The surface that this minibinder covers on its target, a DNA-packaging protein, is mostly helical. It runs along the target's C-terminal stretch, where exposed hydrophobic side chains lie among charged and polar ones, and takes in a glycine-containing turn nearby. All structures and binding outcomes described here come from computation, not measurement.

Target sequence: MAVGDEYLASVRHSVRLSSTVHDGELTDLINAARADLVLGGVLEAKANDETDPLIKKAVTTYVKAEFGLDNEDADRLRASYKEQRNGLSLSDSYIAAEGG

Starting binder sequence: SALKIAKALLKTYRKAAKGANAEGLDKVVEILKKFSPDVQNAFKAEEKKYLKGLNYAALSDKQVRVMRDASLAIHEIIKENNQ

Folding the sequences together gives this model.
């Protein structure tokens, strides 16, 4: 799925980068997070909604956990991501189709 | 009253959810289908409160899966009754 320029820049800054050299890897990680949310039951349209602050927080946490080498915070960030994913997976707003 | 019945069903729901008991949750869903919309709506409100208050970091993958599936089934019951 396409990643918006502002969304990508926000994630880039969250991993303390100012250069776009790693944008390819960041894009892949954003899309991996989105896929993982969908596997947990989050609707695809919601997982791809770049305006949703809880989705953005979860995606950003996932990318922070998995980006780079020798990340001392990886276990803590993965635990935080799992907590956020579990909350999304148990919220009707994120897993149930509207209007249906 | 609808609330009293909903709270009684929620007790069974919580016990099954804590045990990751898919069969127990399925039984609660089937029982709920047989109640009036007033009971069903009251139950859904109580379920939302319960799910919102959980410690998500402490949930196993199986607990999340079985509770998610039950929550969706209950959502569908409410959606059908609002048509």
């Amino acid at each position: 799925m396409a990643v918006g320029d502002e969304y990508l820049a926000s994630v880039r800054h969250s991993v303390r980068l100012s250069s776009t050299v790693h944008d390819g890897e960041l894009t892949d990680l954003i899309n991996a997070a989105r896929a993982d949310l969908v596997l947990g039951g989050v609707l695809e349209a919601k997982a791809n909604d770049e305006t949703d602050p809880l989705i953005k927080k979860a995606v950003t946490t996932y990318v922070k956990a998995e980006f780079g080498l020798d990340n001392e915070d990886a276990d803590r960030l993965r635990a935080s991501y799992k907590e956020q994913r579990n909350g999304l997976s148990l919220s009707d707003s994120y897993i149930a189709a509207e209007g249906g | 009253s609808a609330l009293k019945i909903a709270k009684a069903l929620l007790k069974t729901y919580r016990k099954a959810a804590k045990g990751a008991n898919a069969e127990g949750l399925d039984k609660v869903v089937e029982i709920l289908k047989k109640f009036s919309p007033d009971v069903q709506n009251a139950f859904k409100a109580e379920e939302k409160k319960y799910l919102k208050g959980l410690n998500y970091a402490a949930l196993s993958d199986k607990q999340v899966r079985v509770m998610r599936d039950a929550s969706l089934a209950i959502h569908e019951i409410i959606k059908e009754n609002n048509q």

Residues belong to the binder unless marked as the target's. Each design is compared with the baseline, the best sequence so far.

## Design 1

Q: T12 in helix 1 makes no lasting target contact. Loop residue Y56 lies against target E83, N86, G87 and L90, with a backbone hydrogen bond to N86. What does T12D+Y56H do?

A: It is expected to help, and becomes the baseline. H56 keeps the hydrogen bond and the packing on target E83 and G87, D12 makes no contact, and K79 leaves target G100. These contacts do not explain the gain, and neither substitution can be credited alone.

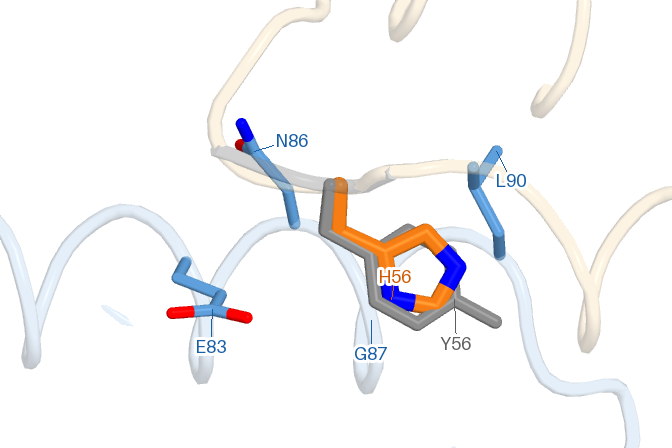
Y56H beside target E83, N86, G87 and L90, with the old side chain gray, the new one orange and target residues blue. Here and below, any dashes link polar atoms that lie close in one sampled model; some don't hold up in repeat predictions, and the text doesn't count them.

## Design 2

Q: L51 in helix 3 grazes target L90. How does L51E fare?

A: The substitution is expected to hurt. E51 still grazes the leucine, while K48 gains a hydrogen bond to the target L90 backbone and a salt bridge with target D92. Placing a charge beside a hydrophobic side chain may cost more than those bonds return.

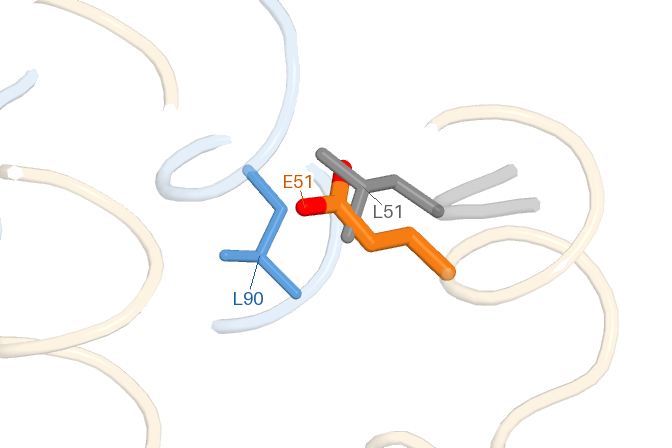
L51E beside target L90.

## Design 3

Q: In helix 4, S71 hydrogen-bonds to target D92 and H75 rests on target A96. What follows from S71Y+H75W?

A: Together they are expected to hurt. Y71 packs against target D92 and I95, W75 covers target A96, E98 and G99, and K48 and D61 gain salt bridges to target D92 and R85, respectively. The added contact may not repay the loss of serine's hydrogen bond.

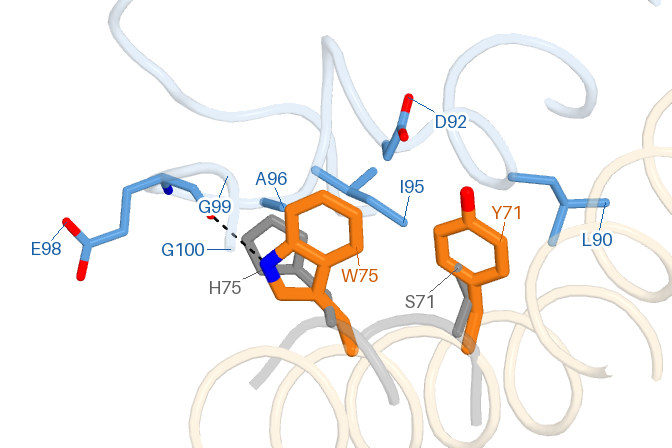
S71Y+H75W near target D92, I95, A96, E98 and G99.

## Design 4

Q: H56 meets target E83, N86 and G87, and S71 bonds to target D92. What about H56A+S71L?

A: This is expected to hurt badly, and the binder can no longer be placed reliably. Removing both a packing ring and a hydrogen-bonding hydroxyl plausibly loosens separate parts of the interface.

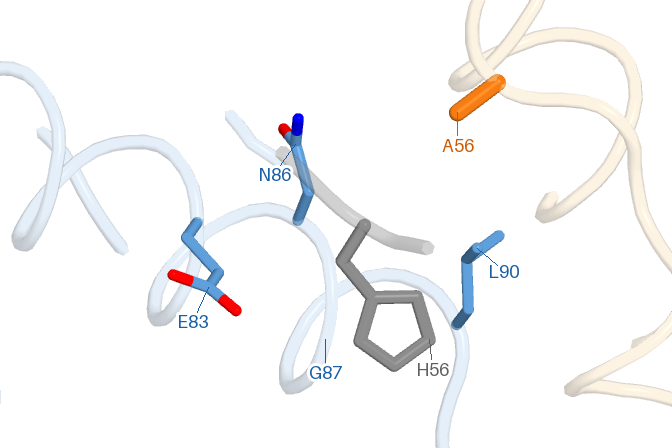
H56A overlaid on the baseline pose, with target E83, N86, G87 and L90.

## Design 5

Q: Loop residue N55 has no stable target contact. Does N55K matter?

A: Little change is expected, so the baseline stays. K55 brushes target E83, and H56 and A57 gain hydrogen bonds to that glutamate, without evident benefit.

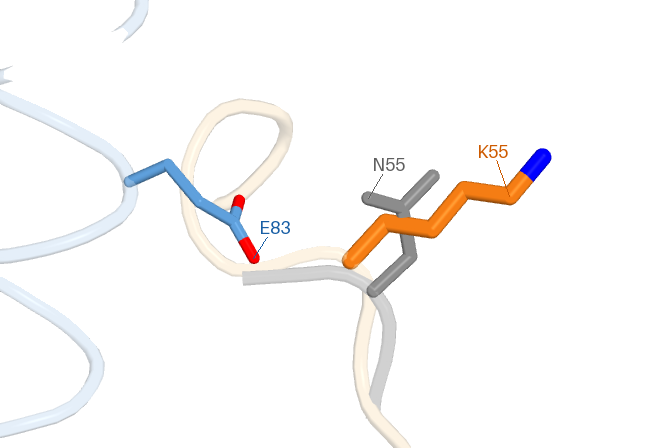
N55K beside target E83.

## Design 6

Q: G19 in helix 1 sits away from the target. What does G19A bring?

A: It is expected to be neutral and is not kept. Alanine generally suits helices better than glycine, but it adds no target contact here.

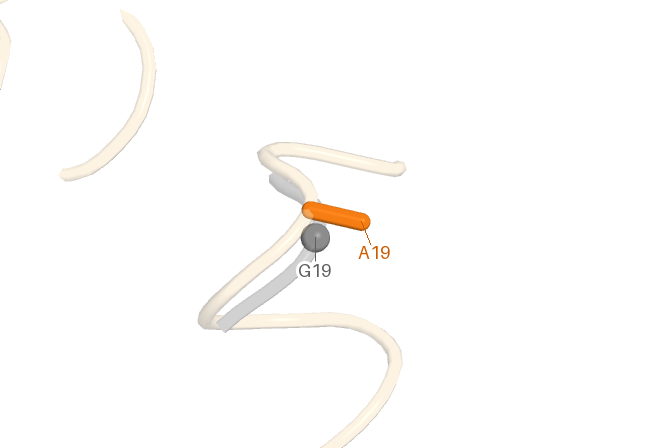
G19A, with no target residue close enough to show.

## Design 7

Q: Neither R14 in helix 1 nor K34 in helix 2 engages the target. How does R14K+K34N compare?

A: No real difference is expected, and the baseline stands. Both new side chains remain polar and off the interface, which probably makes them easy to accommodate.

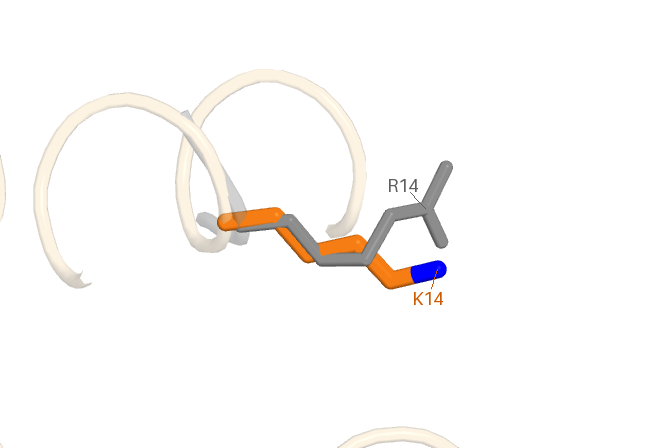
R14K, with no target residue nearby.

## Design 8

Q: In helix 4, D61 lightly touches target K82, and R68 hydrogen-bonds to the target G40 backbone. What happens with D61Y+R68Y?

A: The pair is expected to hurt greatly, leaving no dependable pose. Tyrosine may be unable to reproduce arginine's flexible reach to the backbone, though either substitution could be responsible.

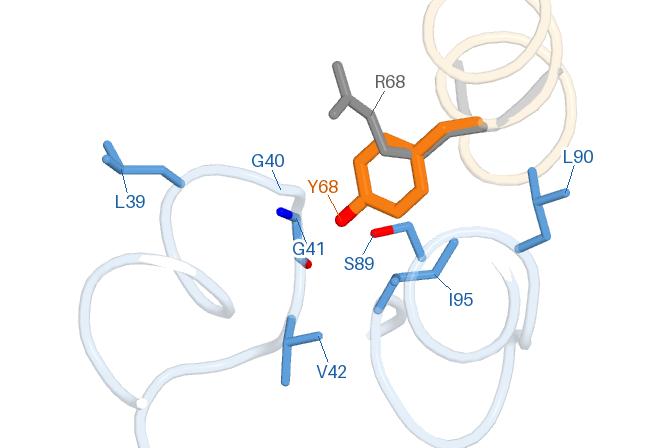
R68Y overlaid on the baseline pose, near target L39, G40, G41 and I95.

## Design 9

Q: Loop residue A57 rests on target E83, and V64 in helix 4 on target N86 and L90. What is the effect of A57H+V64Q?

A: It is expected to hurt severely. No convincing complex emerges, perhaps because larger, more polar side chains fit poorly where small nonpolar ones sit close to the target.

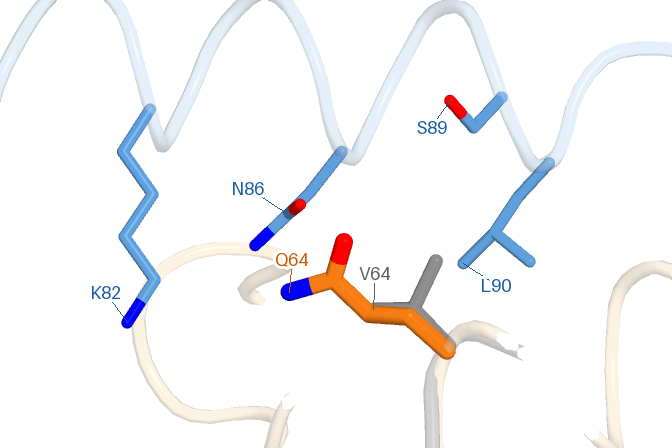
V64Q overlaid on the baseline pose, with target K82, N86, S89 and L90.

## Design 10

Q: K48 in helix 3 lies against target D92, while loop residue L59 skims target K82, N86 and L90. How does K48L+L59R do?

A: These substitutions are expected to hurt a great deal, and the binder's placement becomes uncertain. Charge may be the cause: a positive group disappears beside target D92 and another appears near target K82.

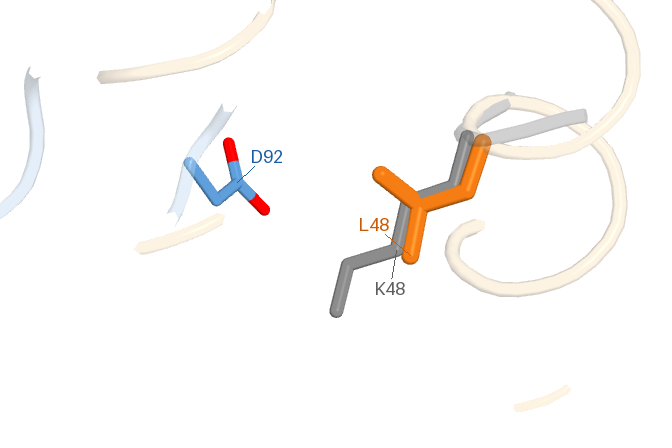
K48L overlaid on the baseline pose, with target D92.

## Design 11

Q: L72 in helix 4 nestles against target I95 and A96. What does L72W do?

A: This substitution alone is expected to hurt badly. No reliable pose remains, suggesting that this hydrophobic patch accommodates leucine but not a broad indole ring.

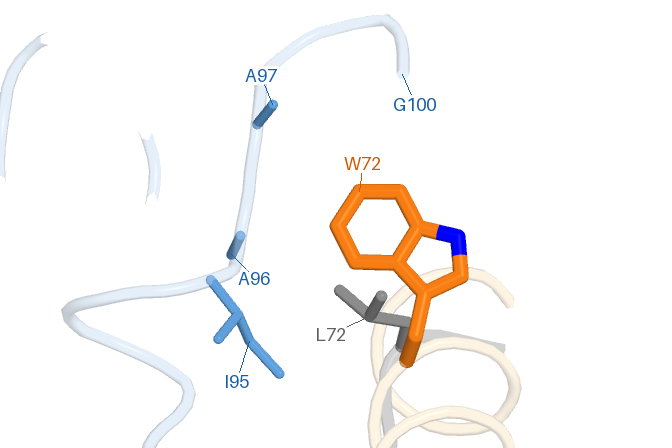
L72W with target I95, A96, A97 and G100.

## Design 12

Q: K44 in helix 3 forms a salt bridge with target D92, and V64 contacts target N86 and L90. What comes of K44N+V64S?

A: The combination is expected to hurt greatly, with no trustworthy placement. Asparagine lacks lysine's charge and serine offers little hydrophobic surface, so either loss could matter.

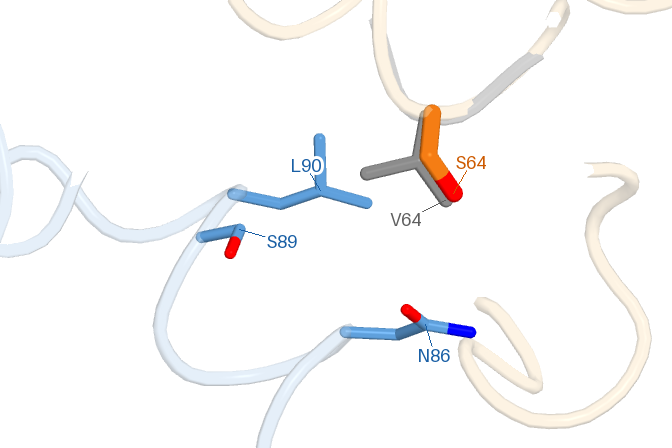
V64S overlaid on the baseline pose, with target N86, S89 and L90.

## Design 13

Q: R14 lies off the interface, and H75 touches target A96. How does R14K+H75I fare?

A: It is expected to help greatly, and becomes the baseline. I75 packs against target D92, R68 gains contact with target G41, and K14 stays clear of the target. A compact, branched side chain may seat helix 4 better. H75I is the likelier cause, given the neutral result with R14K in design 7, but it is not tested alone.

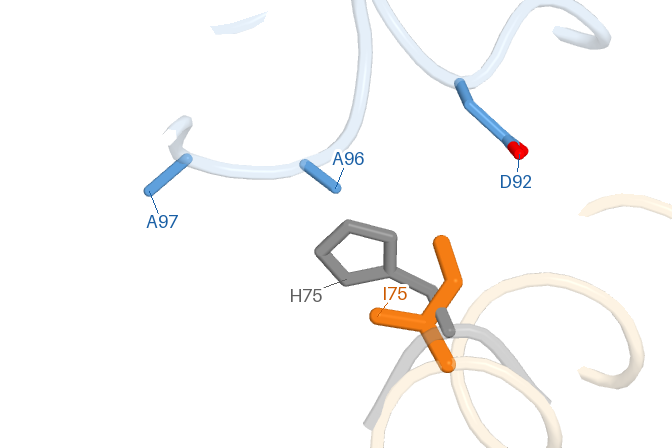
H75I with target D92, A96 and A97.

## Design 14

Q: N55 still has no steady partner on the target. What does N55K do on this baseline?

A: Here it is expected to hurt badly. K55 again brushes target E83, and R68 loses its contact with target G41. That hardly explains so large a drop, but the contrast with design 5 suggests that a substitution's effect depends on the surrounding sequence.

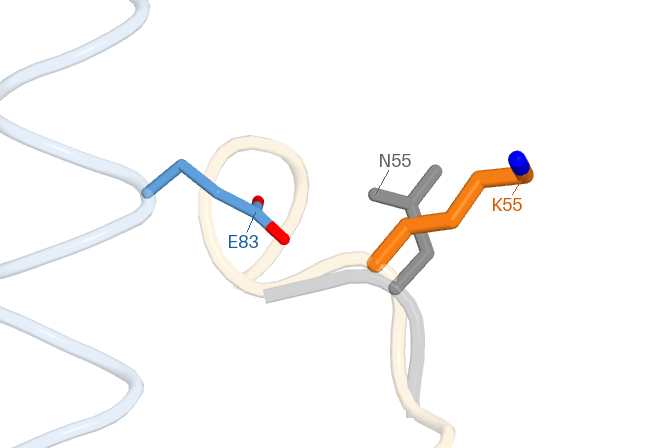
N55K next to target E83.

## Design 15

Q: L51 grazes target L90, while H56 packs against target E83, N86 and G87 and retains its backbone hydrogen bond. What about L51S+H56N?

A: The pair is expected to hurt severely, and no clear pose is found. Smaller polar side chains probably cover this target helix less well, although their separate effects are unknown.

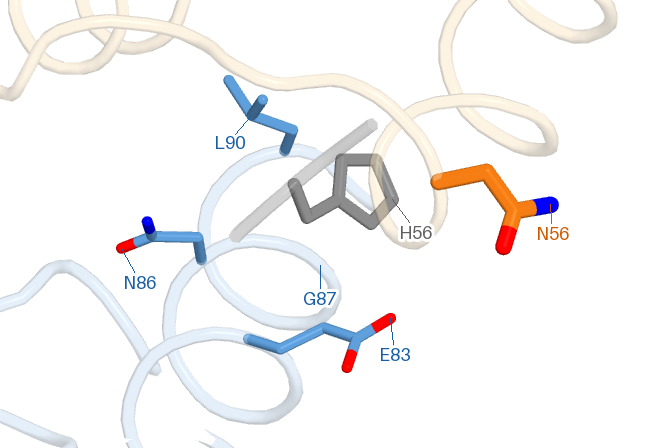
H56N overlaid on the baseline pose, with target E83, N86, G87 and L90.

## Design 16

Q: Loop residue F35 makes no lasting target contact. What follows from F35Q?

A: It is expected to help, and joins the baseline. Q35 also stays off the target, and R68 loses its contact with target G41, so the contacts do not explain the gain. Glutamine may simply suit the binder's own loop better.

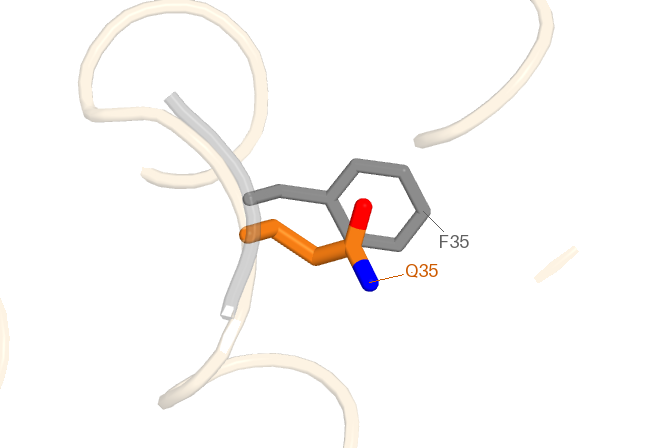
F35Q, with no target residue in range.

## Design 17

Q: G19 in helix 1 and D69 in helix 4 both lack stable target contacts. How does G19A+D69N compare?

A: It is expected to make little difference and is not kept. Neither new residue engages the target. R68 gains contact with target I95 while K79 loses its hydrogen bond to the target A97 backbone, changes that may offset each other.

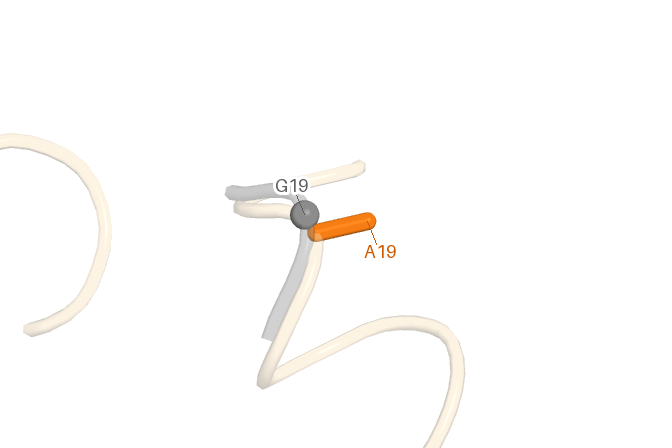
G19A, with no target residue near enough to draw.

## Design 18

Q: L59 skims target K82, N86 and L90, while the terminal Q83 has no steady contact. What does L59N+Q83T do?

A: It is expected to hurt greatly, leaving the pose unresolved. Together with design 10, this hints that L59 supports its loop more than its light contacts suggest, though neither design isolates it.

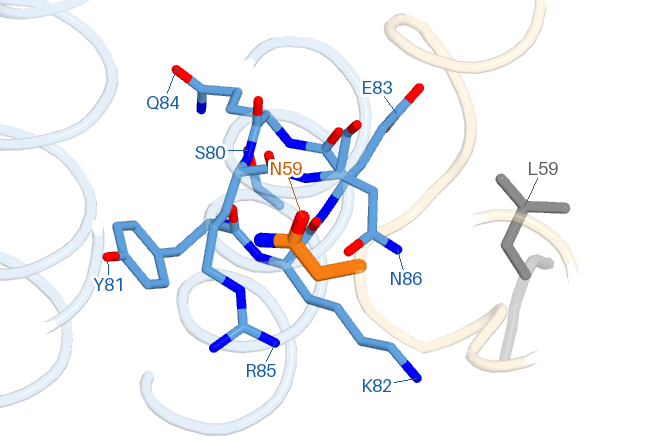
L59N overlaid on the baseline pose, near target K82, E83, R85 and N86.

## The overall best

Design 16 is the best, carrying T12D+R14K+F35Q+Y56H+H75I. It is predicted to bind far better than the start, and its interface is modelled with confidence.

Final sequence: SALKIAKALLKDYKKAAKGANAEGLDKVVEILKKQSPDVQNAFKAEEKKYLKGLNHAALSDKQVRVMRDASLAIIEIIKENNQ

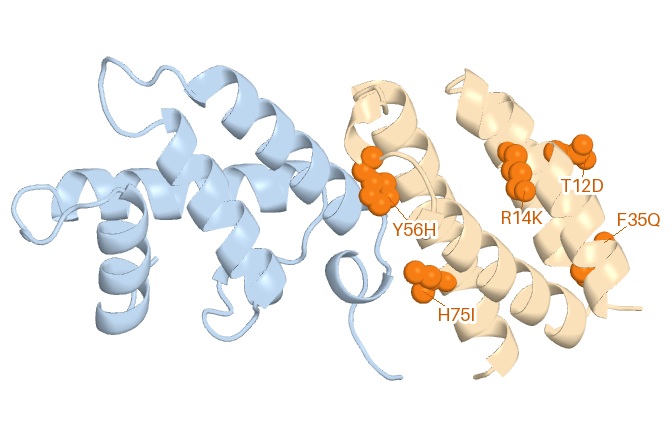
The whole final complex, with the target pale blue, the binder pale orange and side chains that differ from the start as orange spheres.

## What this target wants

The predictions favor moderately sized hydrophobic side chains over the target's nonpolar spots: L51, V64 and M67 around target L90, and L72 against target I95 and A96. Target D92 takes a salt bridge from K44, a hydrogen bond from the small S71 and packing from I75.

In the loop, the favored arrangement has the H56 ring against target E83, N86 and G87, with a small A57 beside it and leucine retained at 59. Around these contacts, acidic D61 pairs with target R85, while the long, basic R68 and K79 reach the target backbone at G40 and A97.

The predictions argue against tryptophan at 72, glutamate at 51 and, in the later background, lysine at 55. Paired substitutions also caution, less directly, against polar residues at 59 or 64, bulky ones at 71, and giving up the ring at 56 or the charges at 44 and 68. Extra contacts alone do not reliably improve predicted binding, and positions off the interface, such as 35, can still matter.